Mutating a nanobody against a DUF4911 protein

The target is a DUF4911 domain-containing protein from Clostridia.

Target sequence: MPDPFCIPVQVSPNHIDVFNKILEAYDNLALVTAVDPGQGRLVVRVTPDTRKDTLKLLQHMPFPVEIME

Starting nanobody, numbered sequentially along the chain: QVQLVESGGGLVQAGGSLRLSCAASGFTVSTQIMHWYRQAPGKEREWVAAIFPENDDTHYADSVKGRFTISRDNAKNTVYLQMNSLKPEDTAVYYCNVLIYDSSGIFTNYWGQGTQVTVSA

In silico complex, binder last:
């Protein structure tokens, strides 16, 4: 089973700020933690209850987002 | 029913300006992240700009930063894209977009019909 609290992702470094703001705009879904921001590596922190909807939001991002699992 | 209608596209010489409009109905633009995208012939649709609810925070793709400005008029339920210093590579169909998350947990993307911008050298 993947970690139910974490979704590791890769985005272009120049999209990190807007990525964070989009996730924050949909209240109570997720928080974002930078792992290696120079390489665009982030972790999206969720709960088991919000994981499914957060994954759907990631599929609708305005630029490519790679889920690293 | 959600609807987005773009207007204001046209033919302009390089260095010129255009202002695009997106008239929205079926939702309130001030409560949603509003986006502009564009699609040039033979290319994938690319994100251009976003304006965020409540604080009017704005973000831009690097290719348009400093030249384009997204804004909104909440009384008219309308979003704008002011495009200055236009270049031939800005030639594209421009689309207004909103992603709505409803109380049932469903994300739905809504797109306008698009408006053509053509920038001649």

Every structure here is predicted, and every binding outcome is inferred from those predictions rather than measured.

What happens when the nanobody takes I33F in CDR1 and H35W in the framework? Computed binding goes down sharply, and the starting design remains the running best. Binder Ile33 rests against target Ile22, Ala25 and Tyr26, while binder His35 only grazes target Pro62. With both enlarged, the nanobody has no reliable placement on the target. Crowding is plausible, though this variant cannot separate the two mutations.

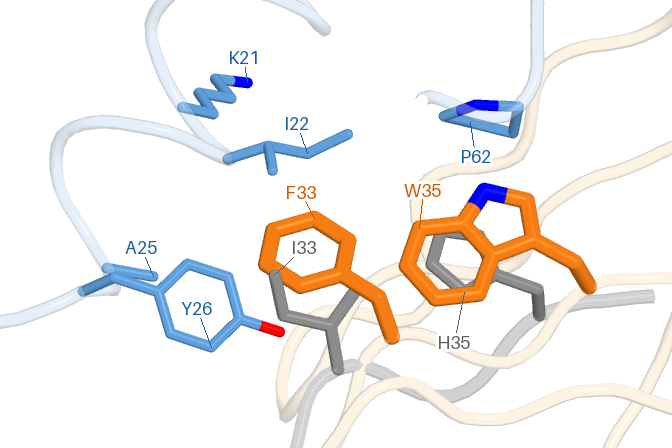
I33F and H35W near target Ile22, Ala25, Tyr26 and Pro62, with old side chains in gray, new ones in orange and target residues in blue. These views use one predicted model apiece and draw its polar contacts as dashes; the text goes by what most predictions agree on, which may be fewer bonds.

How does S104G in CDR3 fare? It ranks about level with the running best and is not kept. Neither serine nor glycine makes lasting contact with the target here, so the small polar side chain appears dispensable.

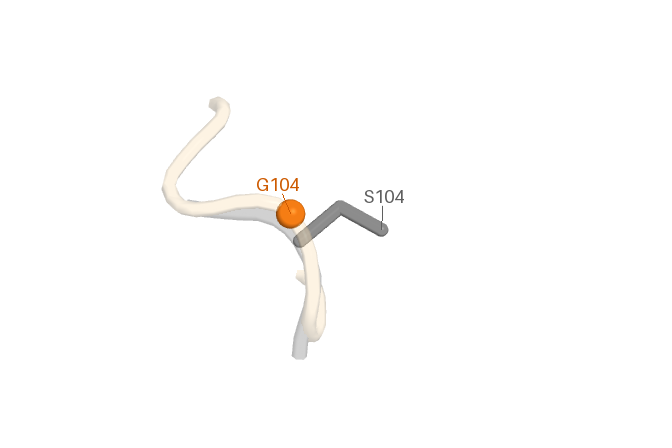
S104G, with no target residue close enough to draw.

What does L99R do in CDR3? Predicted affinity is far lower, so leucine stays. Binder Leu99 lies against target His60 and hydrogen-bonds through its backbone to target Tyr26. Arginine could offer the same backbone bond, yet the variant yields no convincing complex, which suggests that a long, charged side chain suits this spot poorly.

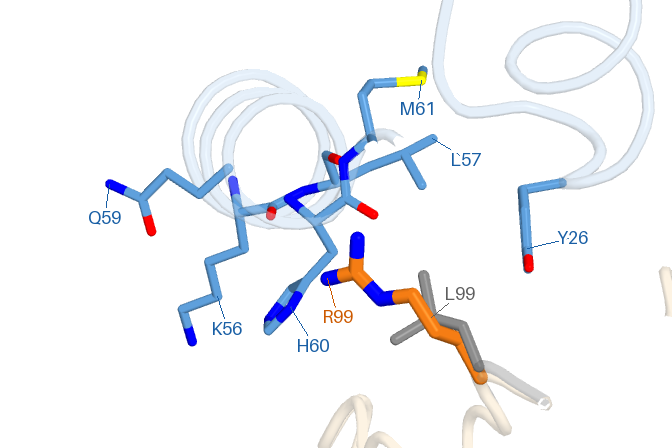
L99R laid onto the earlier design's pose, near target Tyr26, Lys56, Leu57 and His60.

What comes of pairing I33V in CDR1 with Y101D in CDR3? The pair is computed to be strongly unfavorable and is dropped. Valine trims the side chain that meets target Ile22, Ala25 and Tyr26. Binder Tyr101 leans on target Tyr26 and hydrogen-bonds to target Asp53, so aspartate removes a ring and may bring two negative charges together. Either mutation could explain why the binding arrangement becomes uncertain.

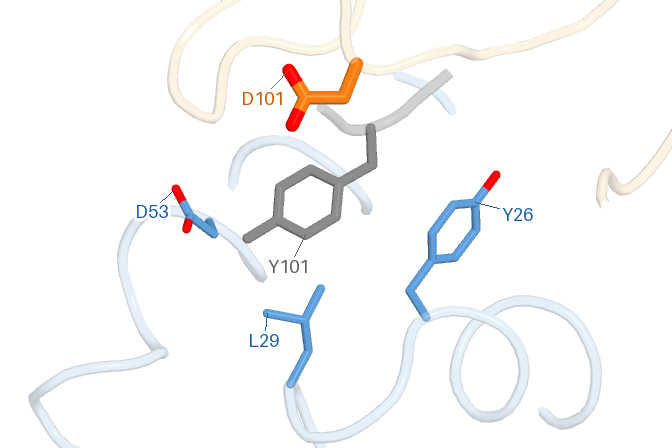
Y101D laid onto the earlier design's pose, near target Tyr26, Leu29 and Asp53.

Where does F107Y in CDR3 rank? It ranks far below the running best and is set aside. Binder Phe107 nestles among target Tyr26, Leu29, Lys56, Leu57 and His60, whereas the tyrosine variant cannot be placed with confidence. The only addition is a hydroxyl, which may lack room or a hydrogen-bond partner in these largely nonpolar surroundings.

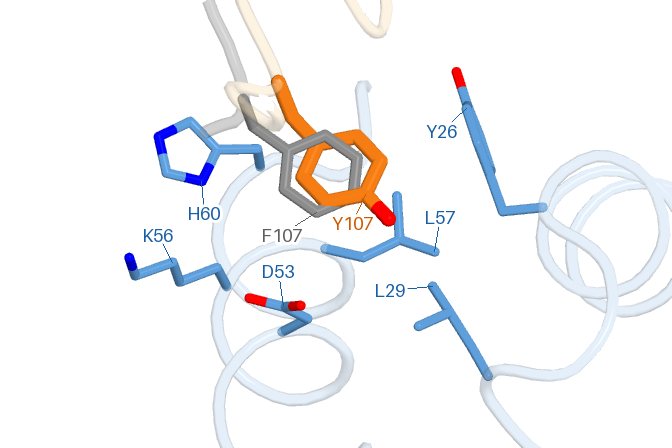
F107Y among target Tyr26, Leu29, Lys56, Leu57 and His60.

What is the effect of I33L in CDR1? The variant is much inferior by the score, and isoleucine is retained. The packing against target Ile22, Ala25 and Tyr26 gives way to an uncertain complex. Leucine is as large and about as hydrophobic as isoleucine but branches one carbon farther out, so this patch seems sensitive to shape.

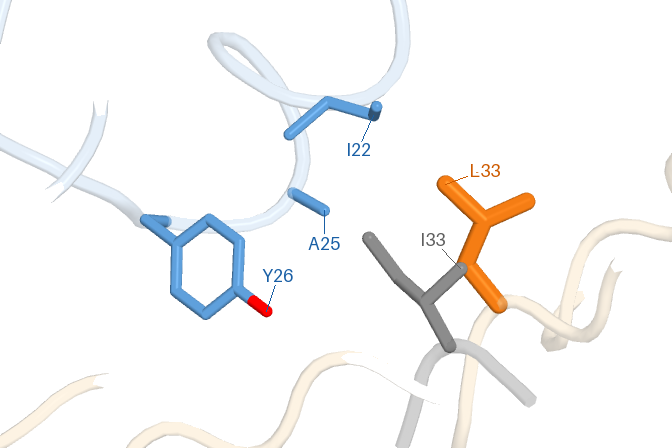
I33L beside target Ile22, Ala25 and Tyr26.

How do P53S and N55P fare together in CDR2? Computed binding goes up, and this variant becomes the running best. Neither position holds a contact with the target before or after, but nearby binder His59 now reaches target Lys21. Proline restricts the backbone, so moving it may settle the loop into a more suitable shape. Neither mutation can take the credit alone.

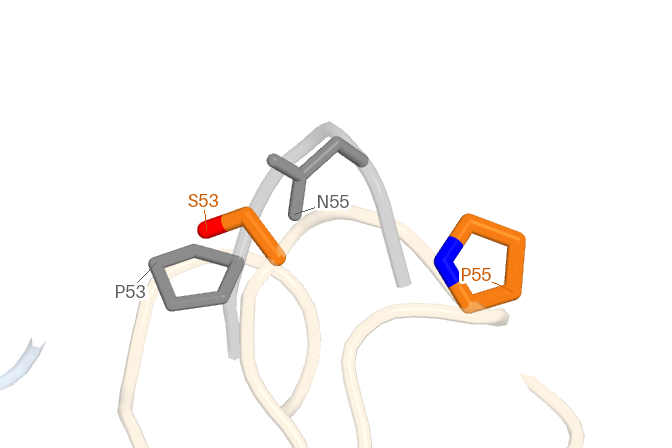
P53S and N55P, with no target residue near enough to show.

What follows from Y101F in CDR3? Predicted affinity is far lower than for the new running best, which keeps its tyrosine. Phenylalanine preserves the ring that meets target Tyr26 but lacks the hydroxyl to bond with target Asp53, and no dependable complex emerges. In this background, the polar link to Asp53 appears important.

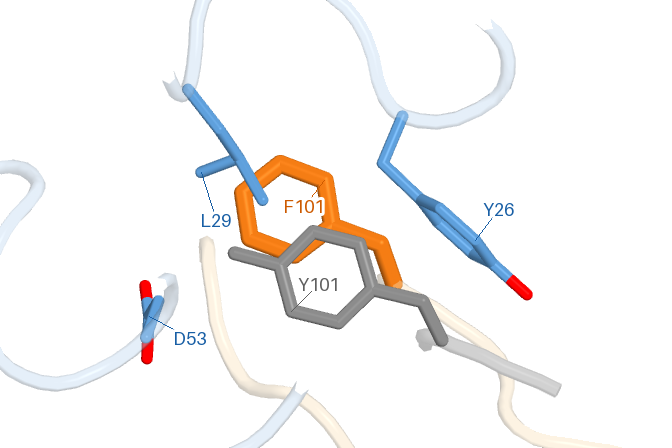
Y101F near target Tyr26, Leu29 and Asp53.

How does the design respond to H59I in CDR2? It ranks much lower, and the mutation is discarded. Binder His59 lies against Val18 and Lys21 on a target helix, while the isoleucine variant finds no clear position. A flat, polar ring may fit beside this mix of nonpolar and charged groups better than a branched hydrocarbon does.

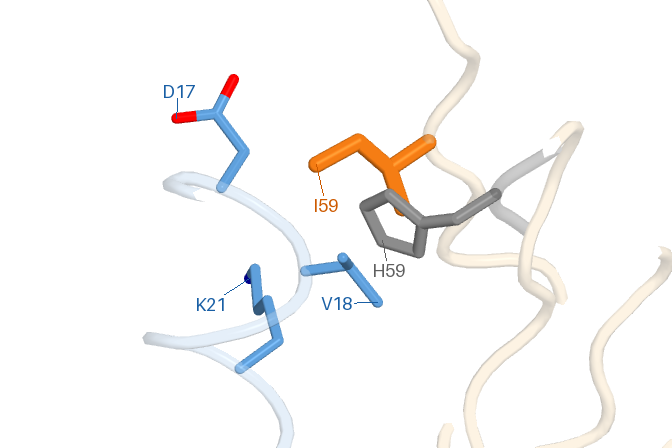
H59I beside target Asp17, Val18 and Lys21.

What does I33F in CDR1 do without a change at position 35? Computed binding drops steeply, leaving the running best unchanged. Where isoleucine fits against target Ile22, Ala25 and Tyr26, phenylalanine gives no trustworthy arrangement, perhaps because it is too bulky. I33F is thus enough for a large loss in this background, while the effect of H35W alone remains unknown.

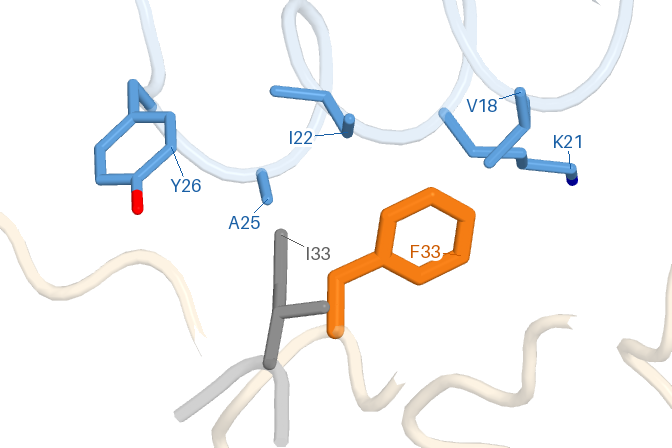
I33F near target Val18, Lys21, Ile22, Ala25 and Tyr26.

What about L99W in CDR3? This mutation is computed to be highly unfavorable and is not carried forward. Leucine's contact with target His60 and its backbone bond to target Tyr26 can no longer be assigned, because the whole complex is in doubt. Tryptophan is uncharged yet fares as poorly as arginine, so excess size may be their shared problem.

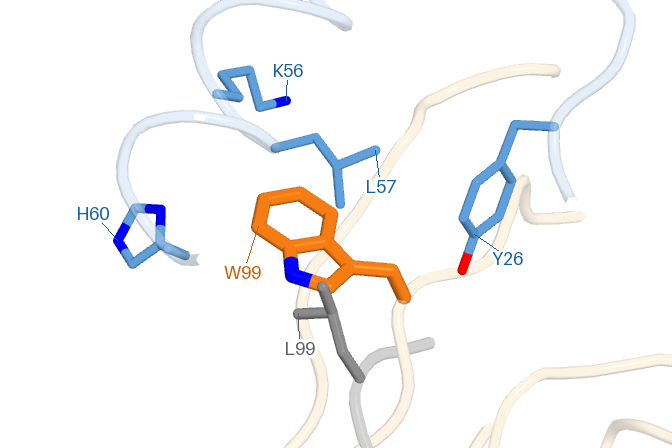
L99W near target Tyr26, Lys56, Leu57 and His60.

How does S103E in CDR3 compare? It is superior by the score and joins P53S and N55P in the running best. Neither serine nor glutamate touches the target consistently, so the contacts do not explain the gain.

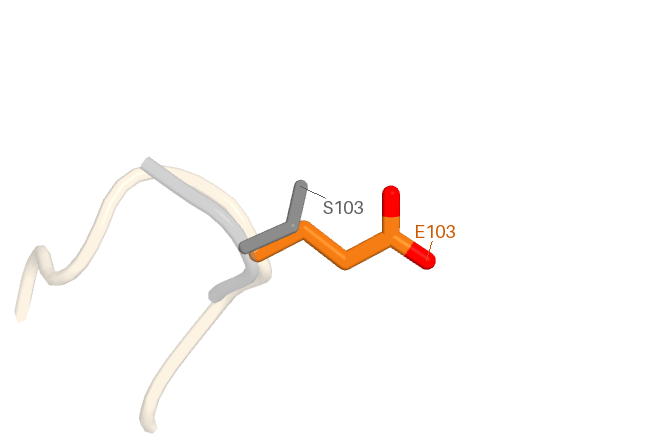
S103E, with no target residue within drawing range.

What happens with F107N in CDR3? Predicted affinity is much lower, and phenylalanine stays. In the running best, binder Phe107 touches target Tyr26, Leu29, Asp53, Lys56, Leu57 and His60. The asparagine variant has no well-defined binding position, probably because a small amide cannot replace the ring's broad nonpolar surface.

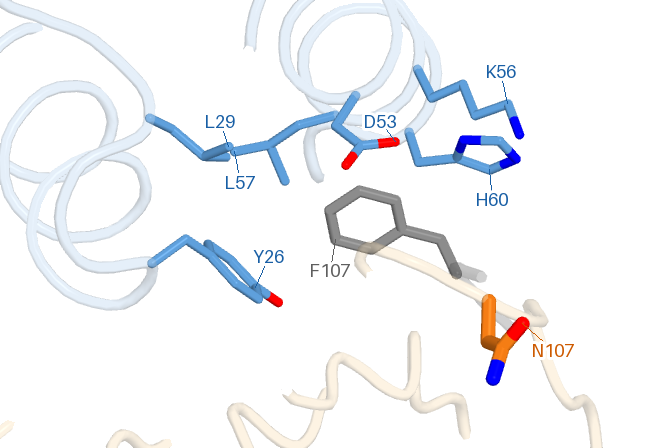
F107N among target Tyr26, Leu29, Asp53, Lys56, Leu57 and His60.

Where does F52L in CDR2 leave the design? The variant ranks far lower and is not adopted. Binder Phe52 covers Val18, Lys21 and Ile22 along a target helix, and with leucine the predicted complex becomes unreliable. Leucine is still hydrophobic, so the reach or flat face of the ring is likely what matters.

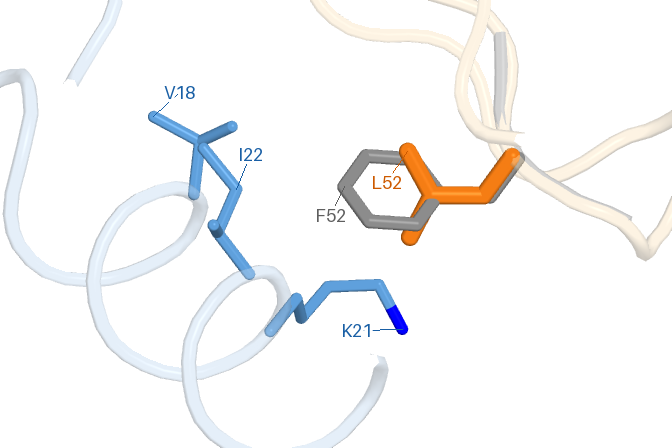
F52L laid onto the earlier design's pose, beside target Val18, Lys21 and Ile22.

How does F107Y in CDR3 fare with P53S, N55P and S103E in place? Computed binding again goes down sharply, and the running best stands. Phenylalanine's packing around target Tyr26, Leu29 and Leu57 gives way to an unresolved interface. The same result in two backgrounds strengthens the inference that this site does not accommodate the hydroxyl.

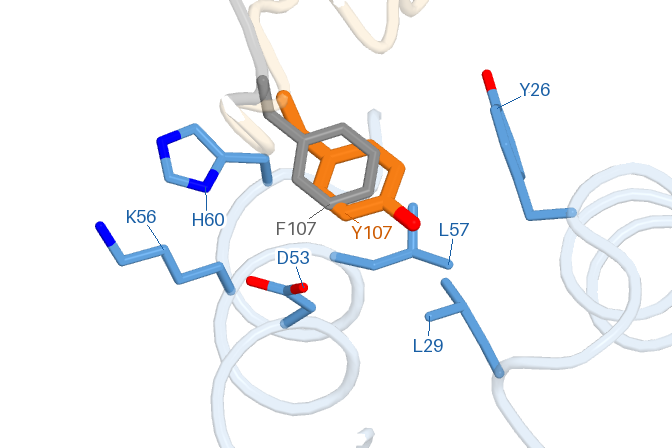
F107Y with target Tyr26, Leu29, Asp53, Lys56, Leu57 and His60.

What does G105H do in CDR3? Predicted affinity is higher, and the mutation is added to the running best. Glycine only brushes target Asp53, and histidine does no more. A polar side chain near that carboxylate could help, as could a less flexible loop, but the contacts establish neither explanation.

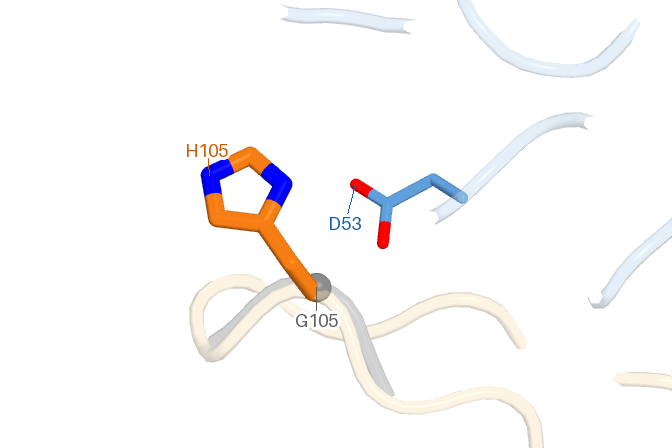
G105H near target Asp53.

What is the effect of Y101F now that CDR3 carries S103E and G105H? The variant ranks about the same as the running best, which retains Tyr101. Binder Phe101 still meets target Tyr26 and Asp53 but loses tyrosine's hydrogen bond to Asp53 and its contact with target Asp27. Binder Phe107 also loses touch with target Leu29. Meanwhile, binder His105 now presses against Asp53 and hydrogen-bonds to it. Histidine seems to take over the hydroxyl's role, which would explain why a previously costly mutation is tolerated here.

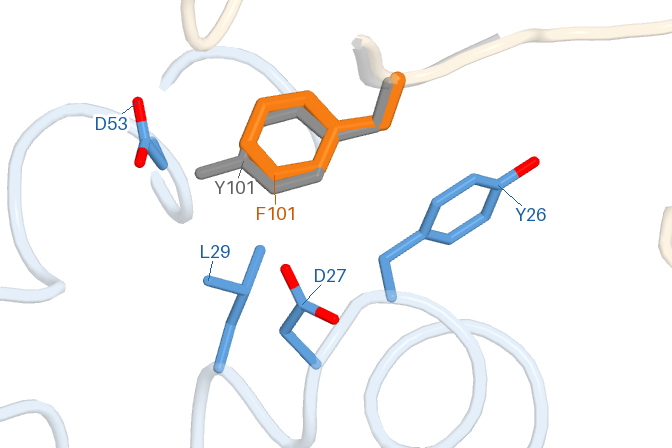
Y101F near target Tyr26, Asp27, Leu29 and Asp53.

The best design overall carries P53S, N55P, S103E and G105H. It ranks far higher than the start, and its interface is predicted with confidence.

Final sequence: QVQLVESGGGLVQAGGSLRLSCAASGFTVSTQIMHWYRQAPGKEREWVAAIFSEPDDTHYADSVKGRFTISRDNAKNTVYLQMNSLKPEDTAVYYCNVLIYDESHIFTNYWGQGTQVTVSA

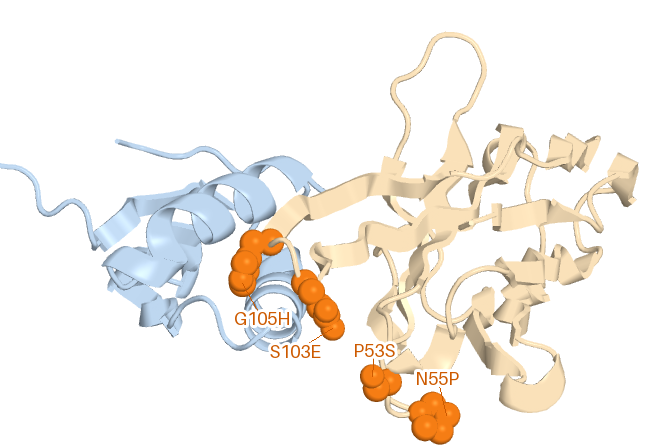
The whole final complex, with the target in pale blue, the binder in pale orange and the side chains changed by P53S, N55P, S103E and G105H as orange spheres.

Against this target, the predictions favor closely fitted nonpolar side chains at the heart of the interface. On the binder, that means isoleucine at 33 against target Ile22, Ala25 and Tyr26, and phenylalanine at 52 over target Lys21 and Ile22. It also means leucine at 99 by target Tyr26 and His60, and phenylalanine at 107 among target Tyr26, Leu29 and Leu57.

Around these, the predictions favor histidine at binder position 59, beside target Val18 and Lys21, and a hydrogen-bond donor for target Asp53, supplied by binder Tyr101 or apparently by His105 in its absence. The modelled interface also has a salt bridge from binder Asp57 to target Lys21 and hydrogen bonds from binder Asp62 and Asn109 to target Asn14 and His60, respectively. Binder His35, Tyr37 and Trp47 gather around target Pro62. None of these additional contacts is tested in isolation.

The changes to avoid are reshaping binder position 33, enlarging 99, replacing the rings at 52 or 59 with branched hydrocarbons, adding polarity at 107, and leaving target Asp53 without a donor. Even conservative swaps can sharply lower predicted affinity. The computed gains come instead from CDR2 and CDR3 positions with little or no direct contact, with the main contact residues left intact.